# Substitutions in a helical minibinder against a BPSL0067 family protein

The target, a BPSL0067 family protein from Azospirillum sp. Sh1: MYIASDPESYVKAGKAVGSGQCVALVQKATGAPPTSQWIKGPDVWGNATIPVGTAIATFINGKYPSMSSGNHAAIYMGQDKDGIHVIDQWLGHKPSKRTISIKSKSSNIVNHPENYSVVLSDKMHGPKK

The starting binder, 63 residues long: DALEELYLFLEEFFSRMFEIAYRLERRGIGPRLARRLMQIFFQFMQFFVEQRRRYRELRRRNQ

This is the structural model for those sequences.
């Protein structure tokens, strides 16, 4: 399991991490391996014991797809009645705090808290930052 | 810094223990016990992650 020790430092830095894609922030901050090695862990929604800083993502058939859309990765910051709180980035959007709302009406799975799971793998952790 | 390294070791240890319990639960091997162990290991990980973060903040403030 991959946990960032200082996830808020990336928000404070105010600049895109690596390629600027969502997985680049998660890999840098948590030491998560390449996405081809990711496997679906436990569901995030309804599990308040997940440590703050944990790498989370959407999965399709237990894997993280190499698609340009319909998948997302973020740093878990907690959850409450409003949804999952994260730190994430994507192309054109610097690292920031965001809530993935339980009230979302989007057709995109990445906008629904119930579609997020803990990132696992059999690989050794990379360096934490 | 020995204390920060100890916290990091404990985070890694309980992360490994959680992953073992999760695999047992998925395989249906003692699934009630496995789920209880997963909750316990999450609580330990959360505790040591928070202790390491607080320790780093105290060091930064005192510099």
């Amino acid at each position: 399991m991959y946990i960032a020790s200082d996830p808020e430092s990336y928000v404070k830095a105010g600049k895109a991490v690596g390629s600027g894609q969502c997985v680049a922030l998660v890999q840098k901050a948590t030491g998560a391996p390449p996405t081809s090695q990711w496997i679906k862990g436990p569901d995030v929604w309804g599990n308040a014991t997940i440590p703050v800083g944990t790498a989370i993502a959407t999965f399709i058939n237990g894997k993280y797809p190499s698609m340009s859309s319909g998948n997302h990765a973020a740093i878990y910051m907690g959850q409450d009645k409003d949804g999952i709180h994260v730190i994430d980035q994507w192309l054109g959007h610097k690292p920031s705090k965001r809530t993935i709302s339980i009230k979302s009406k989007s057709s995109n799975i990445v906008n629904h808290p119930e579609n997020y799971s803990v990132v696992l793998s059999d690989k050794m952790h990379g360096p934490k930052k | 810094d020995a204390l920060e390294e100890l916290y990091l070791f404990l985070e890694e240890f309980f992360s490994r223990m959680f992953e073992i319990a999760y695999r047992l639960e998925r395989r249906g091997i003692g699934p009630r016990l496995a789920r209880r162990l997963m909750q316990i290991f999450f609580q330990f990980m959360q505790f040591f992650v928070e202790q390491r973060r607080r320790y780093r903040e105290l060091r930064r403030r005192n510099q």

The site centered on the target's N-terminal Met1 and Ile3, flanked by strand residues Gly41, Pro42 and Leu120, a loop carrying Thr49 to Pro51, and a tail carrying His125 and Lys128. The binder laid two helices across it.

All structures and binding effects here are computed estimates that only experiments could confirm. Each variant was compared with the parent sequence, the best design so far, and replaced it only if it fared better.

## E12Q and S15F

The predicted outcome of E12Q and S15F for target engagement was a loss. In the first helix, Glu12 had hydrogen-bonded to the target's His125, and Ser15 to the backbone of its Met1. The variant could not be placed reliably. Either the lost charge or the bulky ring could have been responsible.

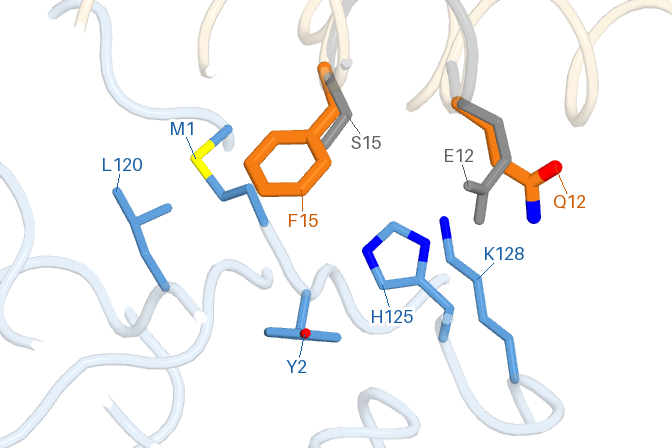
E12Q and S15F overlaid on the parent's pose near target Met1 and His125, with old side chains gray, new ones orange and target residues blue. These views use one predicted model apiece and draw its polar contacts as dashes; the text goes by what most predictions agree on, which may be fewer bonds.

## F42L and Q43R

The modelled interface after F42L and Q43R was plausibly much more stable. In the second helix, Leu42 kept Phe42's contacts with target Met1 and Thr49 but gave up Ile50 and Pro51. Arg43 grazed target Thr49, whereas Gln43 had had no steady partner.

Further along, the binder's Arg52 gained a hydrogen bond to target Ser5, and its Arg53 bonded to the backbone of target Ala4 and Val52. The smaller leucine may have let the helix settle better, though neither substitution was tested alone. Both were carried forward.

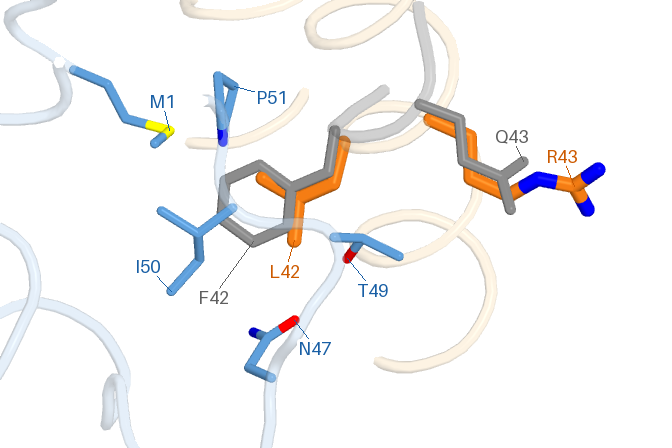
F42L and Q43R beside target Met1, Thr49, Ile50 and Pro51.

## M45I and Q46Y

M45I and Q46Y were expected to weaken binding greatly. The binder's Met45 had rested on target Met1 and Pro51, and its Gln46 on Thr49. No dependable pose emerged, perhaps because a branched side chain or a large ring fitted poorly beside this loop.

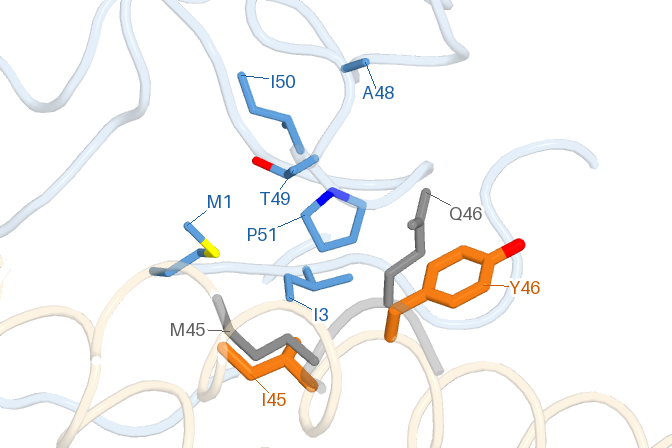
M45I and Q46Y near target Met1, Thr49 and Pro51.

## E12V and R52Y

The E12V and R52Y variant was predicted to show weaker binding than the parent sequence. Val12 touched target Pro127 in place of His125, and Tyr52 leaned on target Ser5 without the arginine's hydrogen bond. The binder's Gln46 gained contact with target Pro51, but its Arg53 stopped packing against Val52. Greasier side chains apparently suited these polar edges less well.

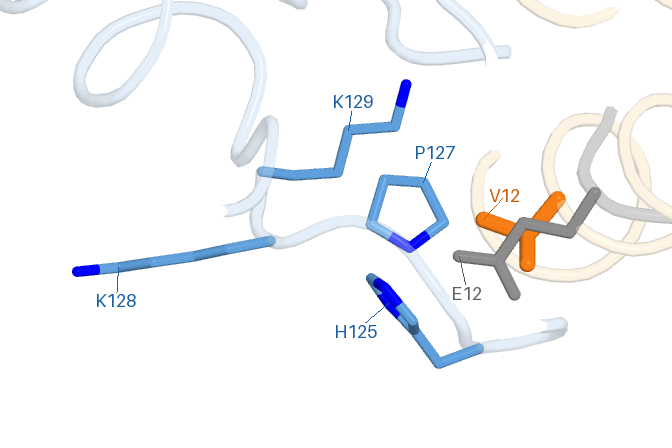
E12V near target His125, Pro127 and Lys128.

## F18L and M38R

Introducing F18L and M38R was predicted to lower binding sharply. The binder's Phe18 had spanned target Met1 and Pro42, while Met38 brushed Pro42. The variant had no reliable placement. Leucine may have underfilled this nonpolar patch, or arginine may have brought an unwelcome charge to it.

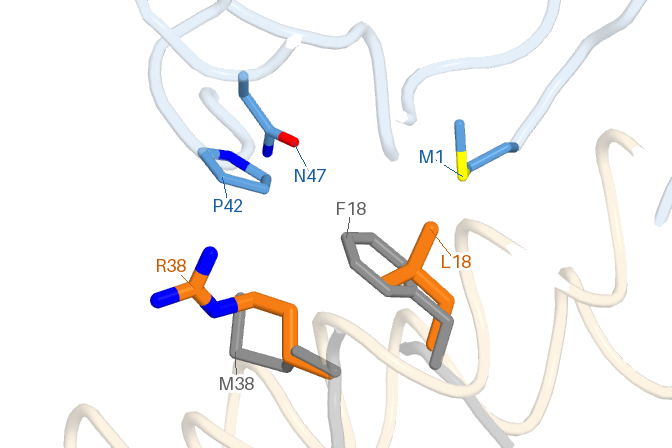
F18L and M38R overlaid on the parent's pose near target Met1 and Pro42.

## F18H and Y22R

The thing to know about F18H and Y22R is that they greatly weakened the modelled interaction. One turn from Phe18, the binder's Tyr22 had covered target Gly41, Pro42 and Leu120 and hydrogen-bonded to the backbone of Lys40 and Gly41. With both positions more polar, the pose became uncertain, suggesting that this surface needed hydrophobic cover.

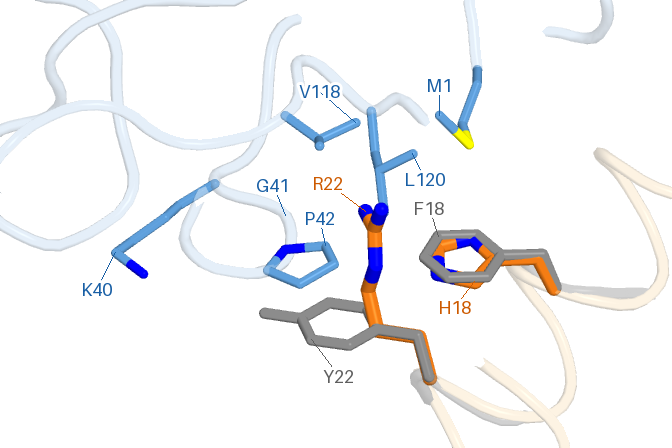
F18H and Y22R overlaid on the parent's pose near target Met1, Gly41, Pro42 and Leu120.

## Y22F and M38L

The computed outcome of Y22F and M38L was essentially no change. Phe22 lost the backbone hydrogen bonds but still covered target Gly41, Pro42 and Leu120, while Leu38 gave up a faint contact with Pro42. The ring seemed to matter more than its hydroxyl. The parent sequence stayed.

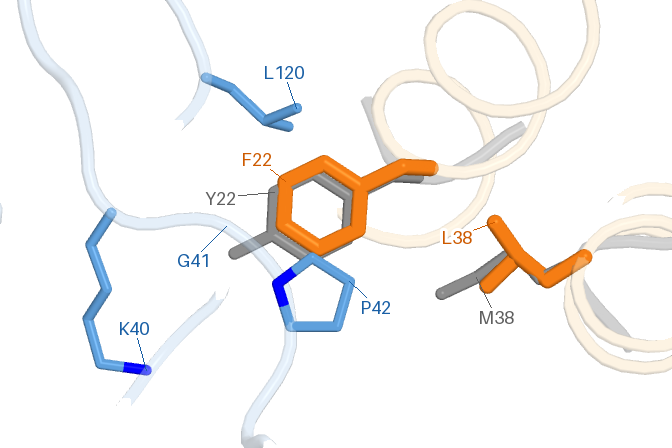
Y22F and M38L beside target Lys40, Gly41, Pro42 and Leu120.

## S15I and Q46S

After S15I and Q46S, the predicted interface was plausibly far more stable. Ile15 traded serine's backbone hydrogen bond for nonpolar contact with target Met1 and Ile3. Gln46 had leaned on target Thr49; the shorter Ser46 hydrogen-bonded to its backbone and met Pro51. The binder's Gln39 also bonded to Thr49, although Arg52 let go of target Ser5.

Better cover of the target's hydrophobic N-terminus and a closer fit to its loop could both have contributed. The pair joined the parent sequence.

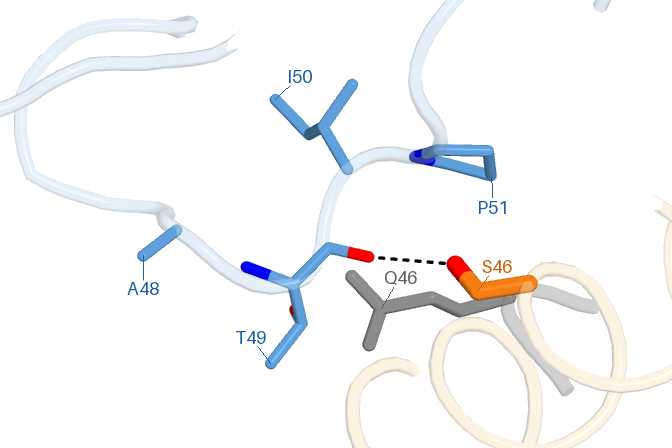
Q46S beside target Thr49, Ile50 and Pro51.

## E12D and I15M

E12D and I15M were expected to weaken binding substantially. Asp12 lost a marginal contact with target Pro127, and Met15 touched target Met1 but no longer Ile3. Hydrogen bonds from the binder's Gln39 to target Thr49 and from Arg53 to the target's Ser5 backbone also vanished. Flexible methionine may have filled the space less well than isoleucine, though aspartate, a poor helix former, could share the blame.

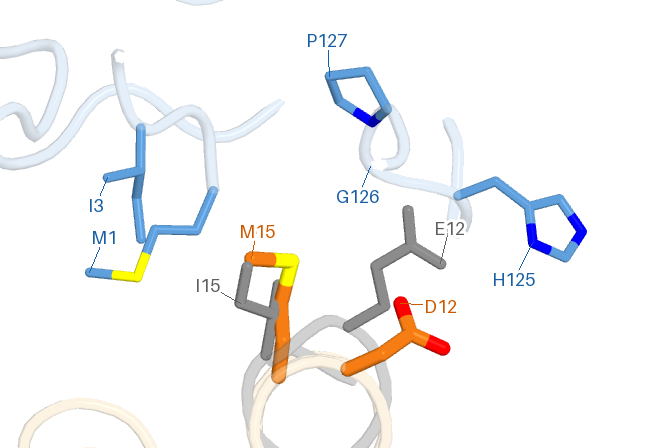
E12D and I15M near target Met1, Ile3 and Pro127.

## Y22R and L42A

The Y22R and L42A variant was predicted to bind far more weakly than the parent sequence, and it found no trustworthy pose. Arginine again replaced the ring over target Pro42 and Leu120, while alanine removed most of the side chain against target Met1 and Thr49. Each helix thus probably lost a hydrophobic foothold.

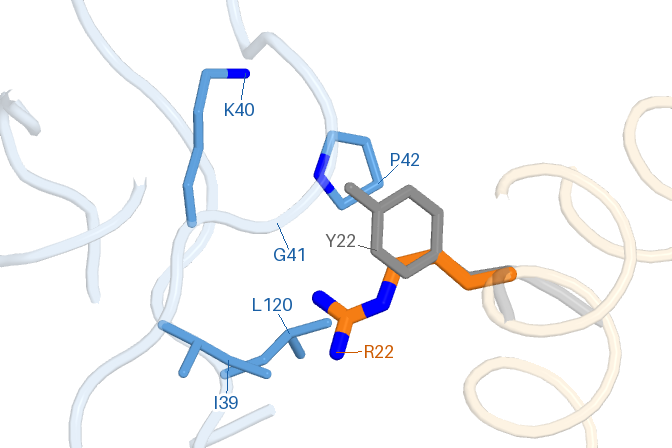
Y22R overlaid on the parent's pose near target Gly41, Pro42 and Leu120.

## R23F and M45I

Introducing R23F and M45I was predicted to raise binding. Arg23 had hydrogen-bonded to the backbone of target Ser121 and touched Met124, whereas Phe23 had no steady partner. Ile45 kept target Met1 and Pro51 but lost Ile3. These contacts do not explain the gain.

Both substitutions were carried forward. Isoleucine's acceptance here cast suspicion on Q46Y in the earlier pairing, although the parent sequence had since changed.

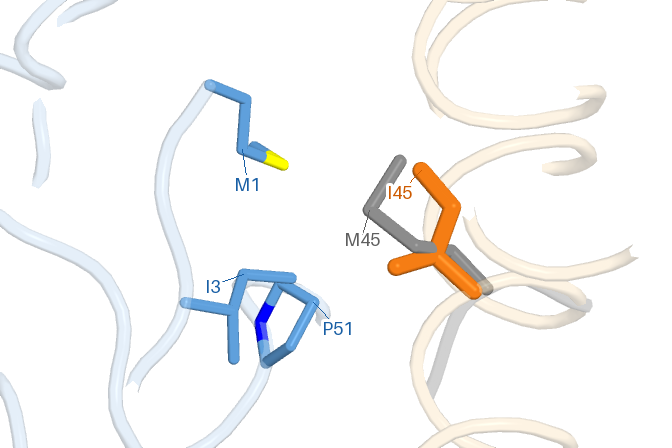
M45I beside target Met1, Ile3 and Pro51.

## Y22H and E25K

The main point about Y22H and E25K is that they markedly weakened the predicted interaction. His22 retained only target Leu120, losing Gly41, Pro42 and the bond to the Lys40 backbone. The binder's Gln39 also lost its hydrogen bonds to target Asn47 and Thr49. Binder position 25 had no steady contact before or after, so the smaller, more polar ring was the likelier cause.

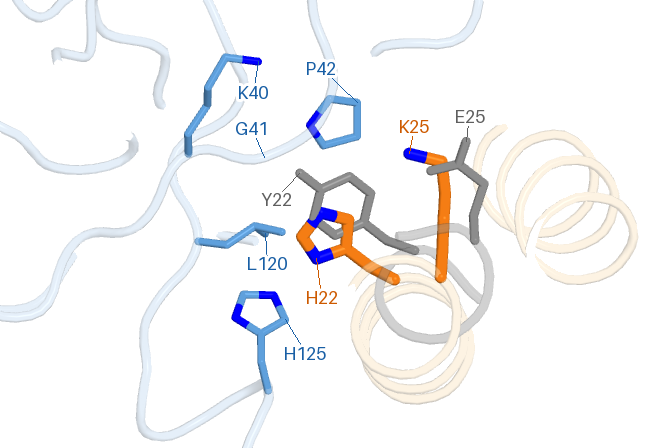
Y22H and E25K with target Lys40, Gly41, Pro42 and Leu120.

## I15H and S46F

For engagement of the target, the predicted outcome of I15H and S46F was a large loss. The binder's Ile15 had sat against target Met1 and His125, and Ser46 against Pro51. The variant could not be placed with confidence. As in earlier variants with rings at these positions, crowding was a plausible cause.

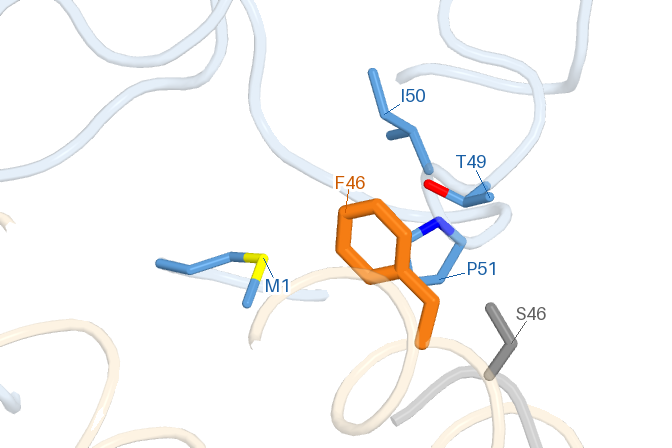
S46F near target Met1, Thr49 and Pro51.

## L10Q and G30L

The modelled interface after L10Q and G30L was plausibly as stable as before. Neither binder position, one in the first helix and one in the connecting loop, made steady contact with the target in either form. The substitutions were not kept.

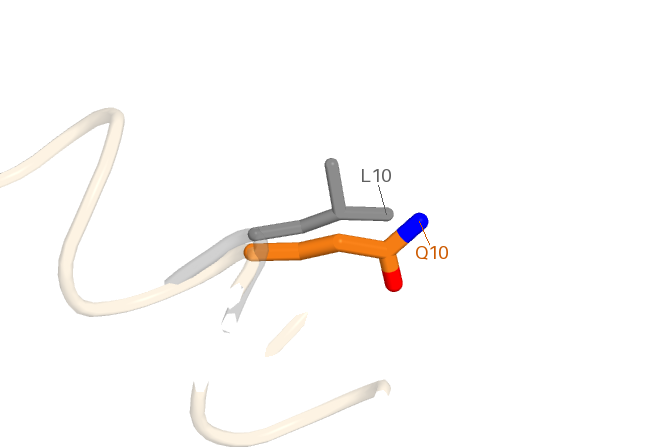
L10Q, with no target residue close enough to be drawn.

## E11I and G30L

E11I and G30L were expected to weaken binding severely, and no reliable pose was found. G30L had just been tolerated, which pointed toward E11I. The binder's Glu11 only grazed target Ile3 in the parent sequence, too little to explain the loss. It had formed a salt bridge with target Lys128 in the starting design, so its charge may still have mattered.

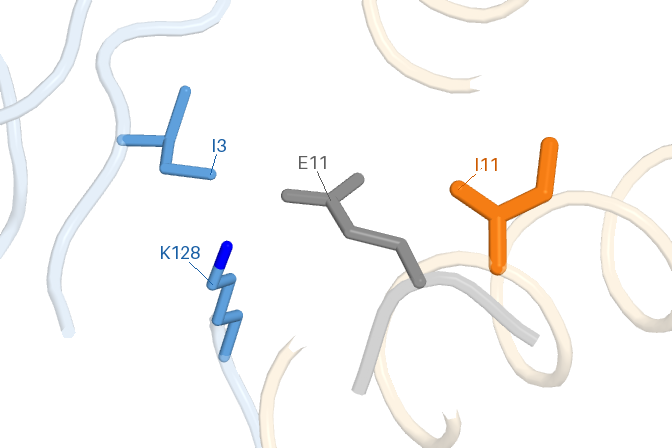
E11I overlaid on the parent's pose near target Ile3 and Lys128.

## L8N and Y22F

The L8N and Y22F variant was predicted to show weaker binding than the parent sequence. Asn8 lost a slight contact with target Lys128. Phe22 kept tyrosine's packing but lacked its bond to the target's Lys40 backbone. The binder's Glu19, Met38 and Gln39 also lost contacts with target Leu120, Pro42 and Asn47, respectively, though Phe18 reached Leu120. Y22F had been tolerated earlier, so its cost may depend on the surrounding sequence.

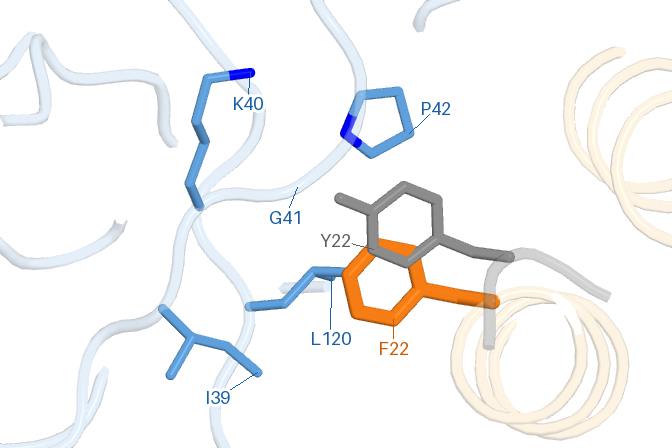
Y22F beside target Lys40, Gly41, Pro42 and Leu120.

## L8N and R56M

Introducing L8N and R56M was predicted to leave binding intact. Light contacts with target Lys128 and Ser5 disappeared, as did the bond from the binder's Gln39 to target Asn47. These peripheral contacts seemed dispensable, which hinted that the missing tyrosine hydroxyl had contributed to the previous loss. The parent sequence was retained.

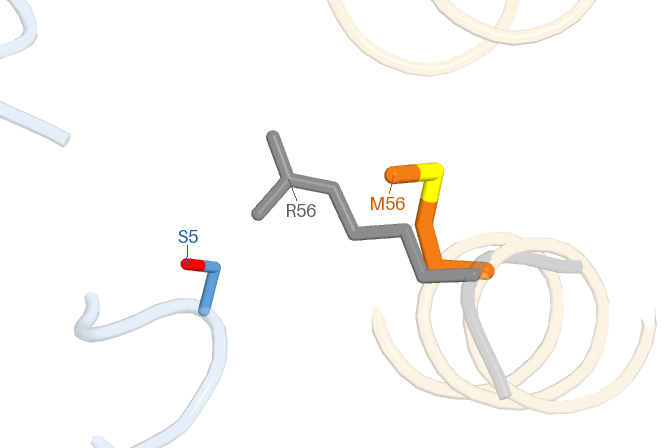
R56M near target Ser5.

## The final design

The best design carried S15I, R23F, F42L, Q43R, M45I and Q46S. It had a confidently modelled interface and was predicted to bind far better than the starting design.

Its sequence: DALEELYLFLEEFFIRMFEIAYFLERRGIGPRLARRLMQIFLRFISFFVEQRRRYRELRRRNQ

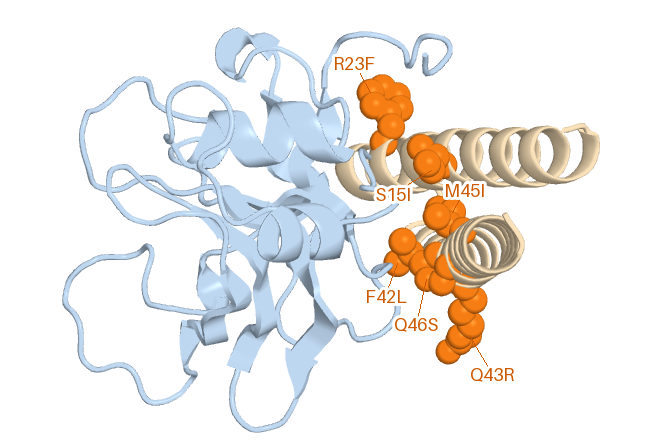
The final complex, with the target pale blue, the binder pale orange and side chains that differ from the start as orange spheres.

## What this target wants from a binder

The predictions favor a hydrophobic collar around the target's Met1, built from binder Ile15, Phe18, Leu42 and Ile45, with Val49 against target Ile3. Binder position 22 does best with a large aromatic ring over target Gly41, Pro42 and Leu120, and tyrosine is the safer choice because it also bonds to the backbone. Beside target Pro51, the models favor a small side chain such as serine at binder position 46.

Polar binder residues secure the rim: Glu19 bonds to the target's Met1 backbone and His125, Gln39 to its Asn47 and Thr49, and Arg53 to its backbone at Ala4, Ser5 and Val52. The glutamates at binder positions 11 and 12 appear worth keeping.

The predictions argue against rings at binder positions 15 and 46, methionine at 15, leucine or histidine at 18, arginine or histidine at 22, and alanine at 42. Because every substitution came in a pair, these preferences remain inferences.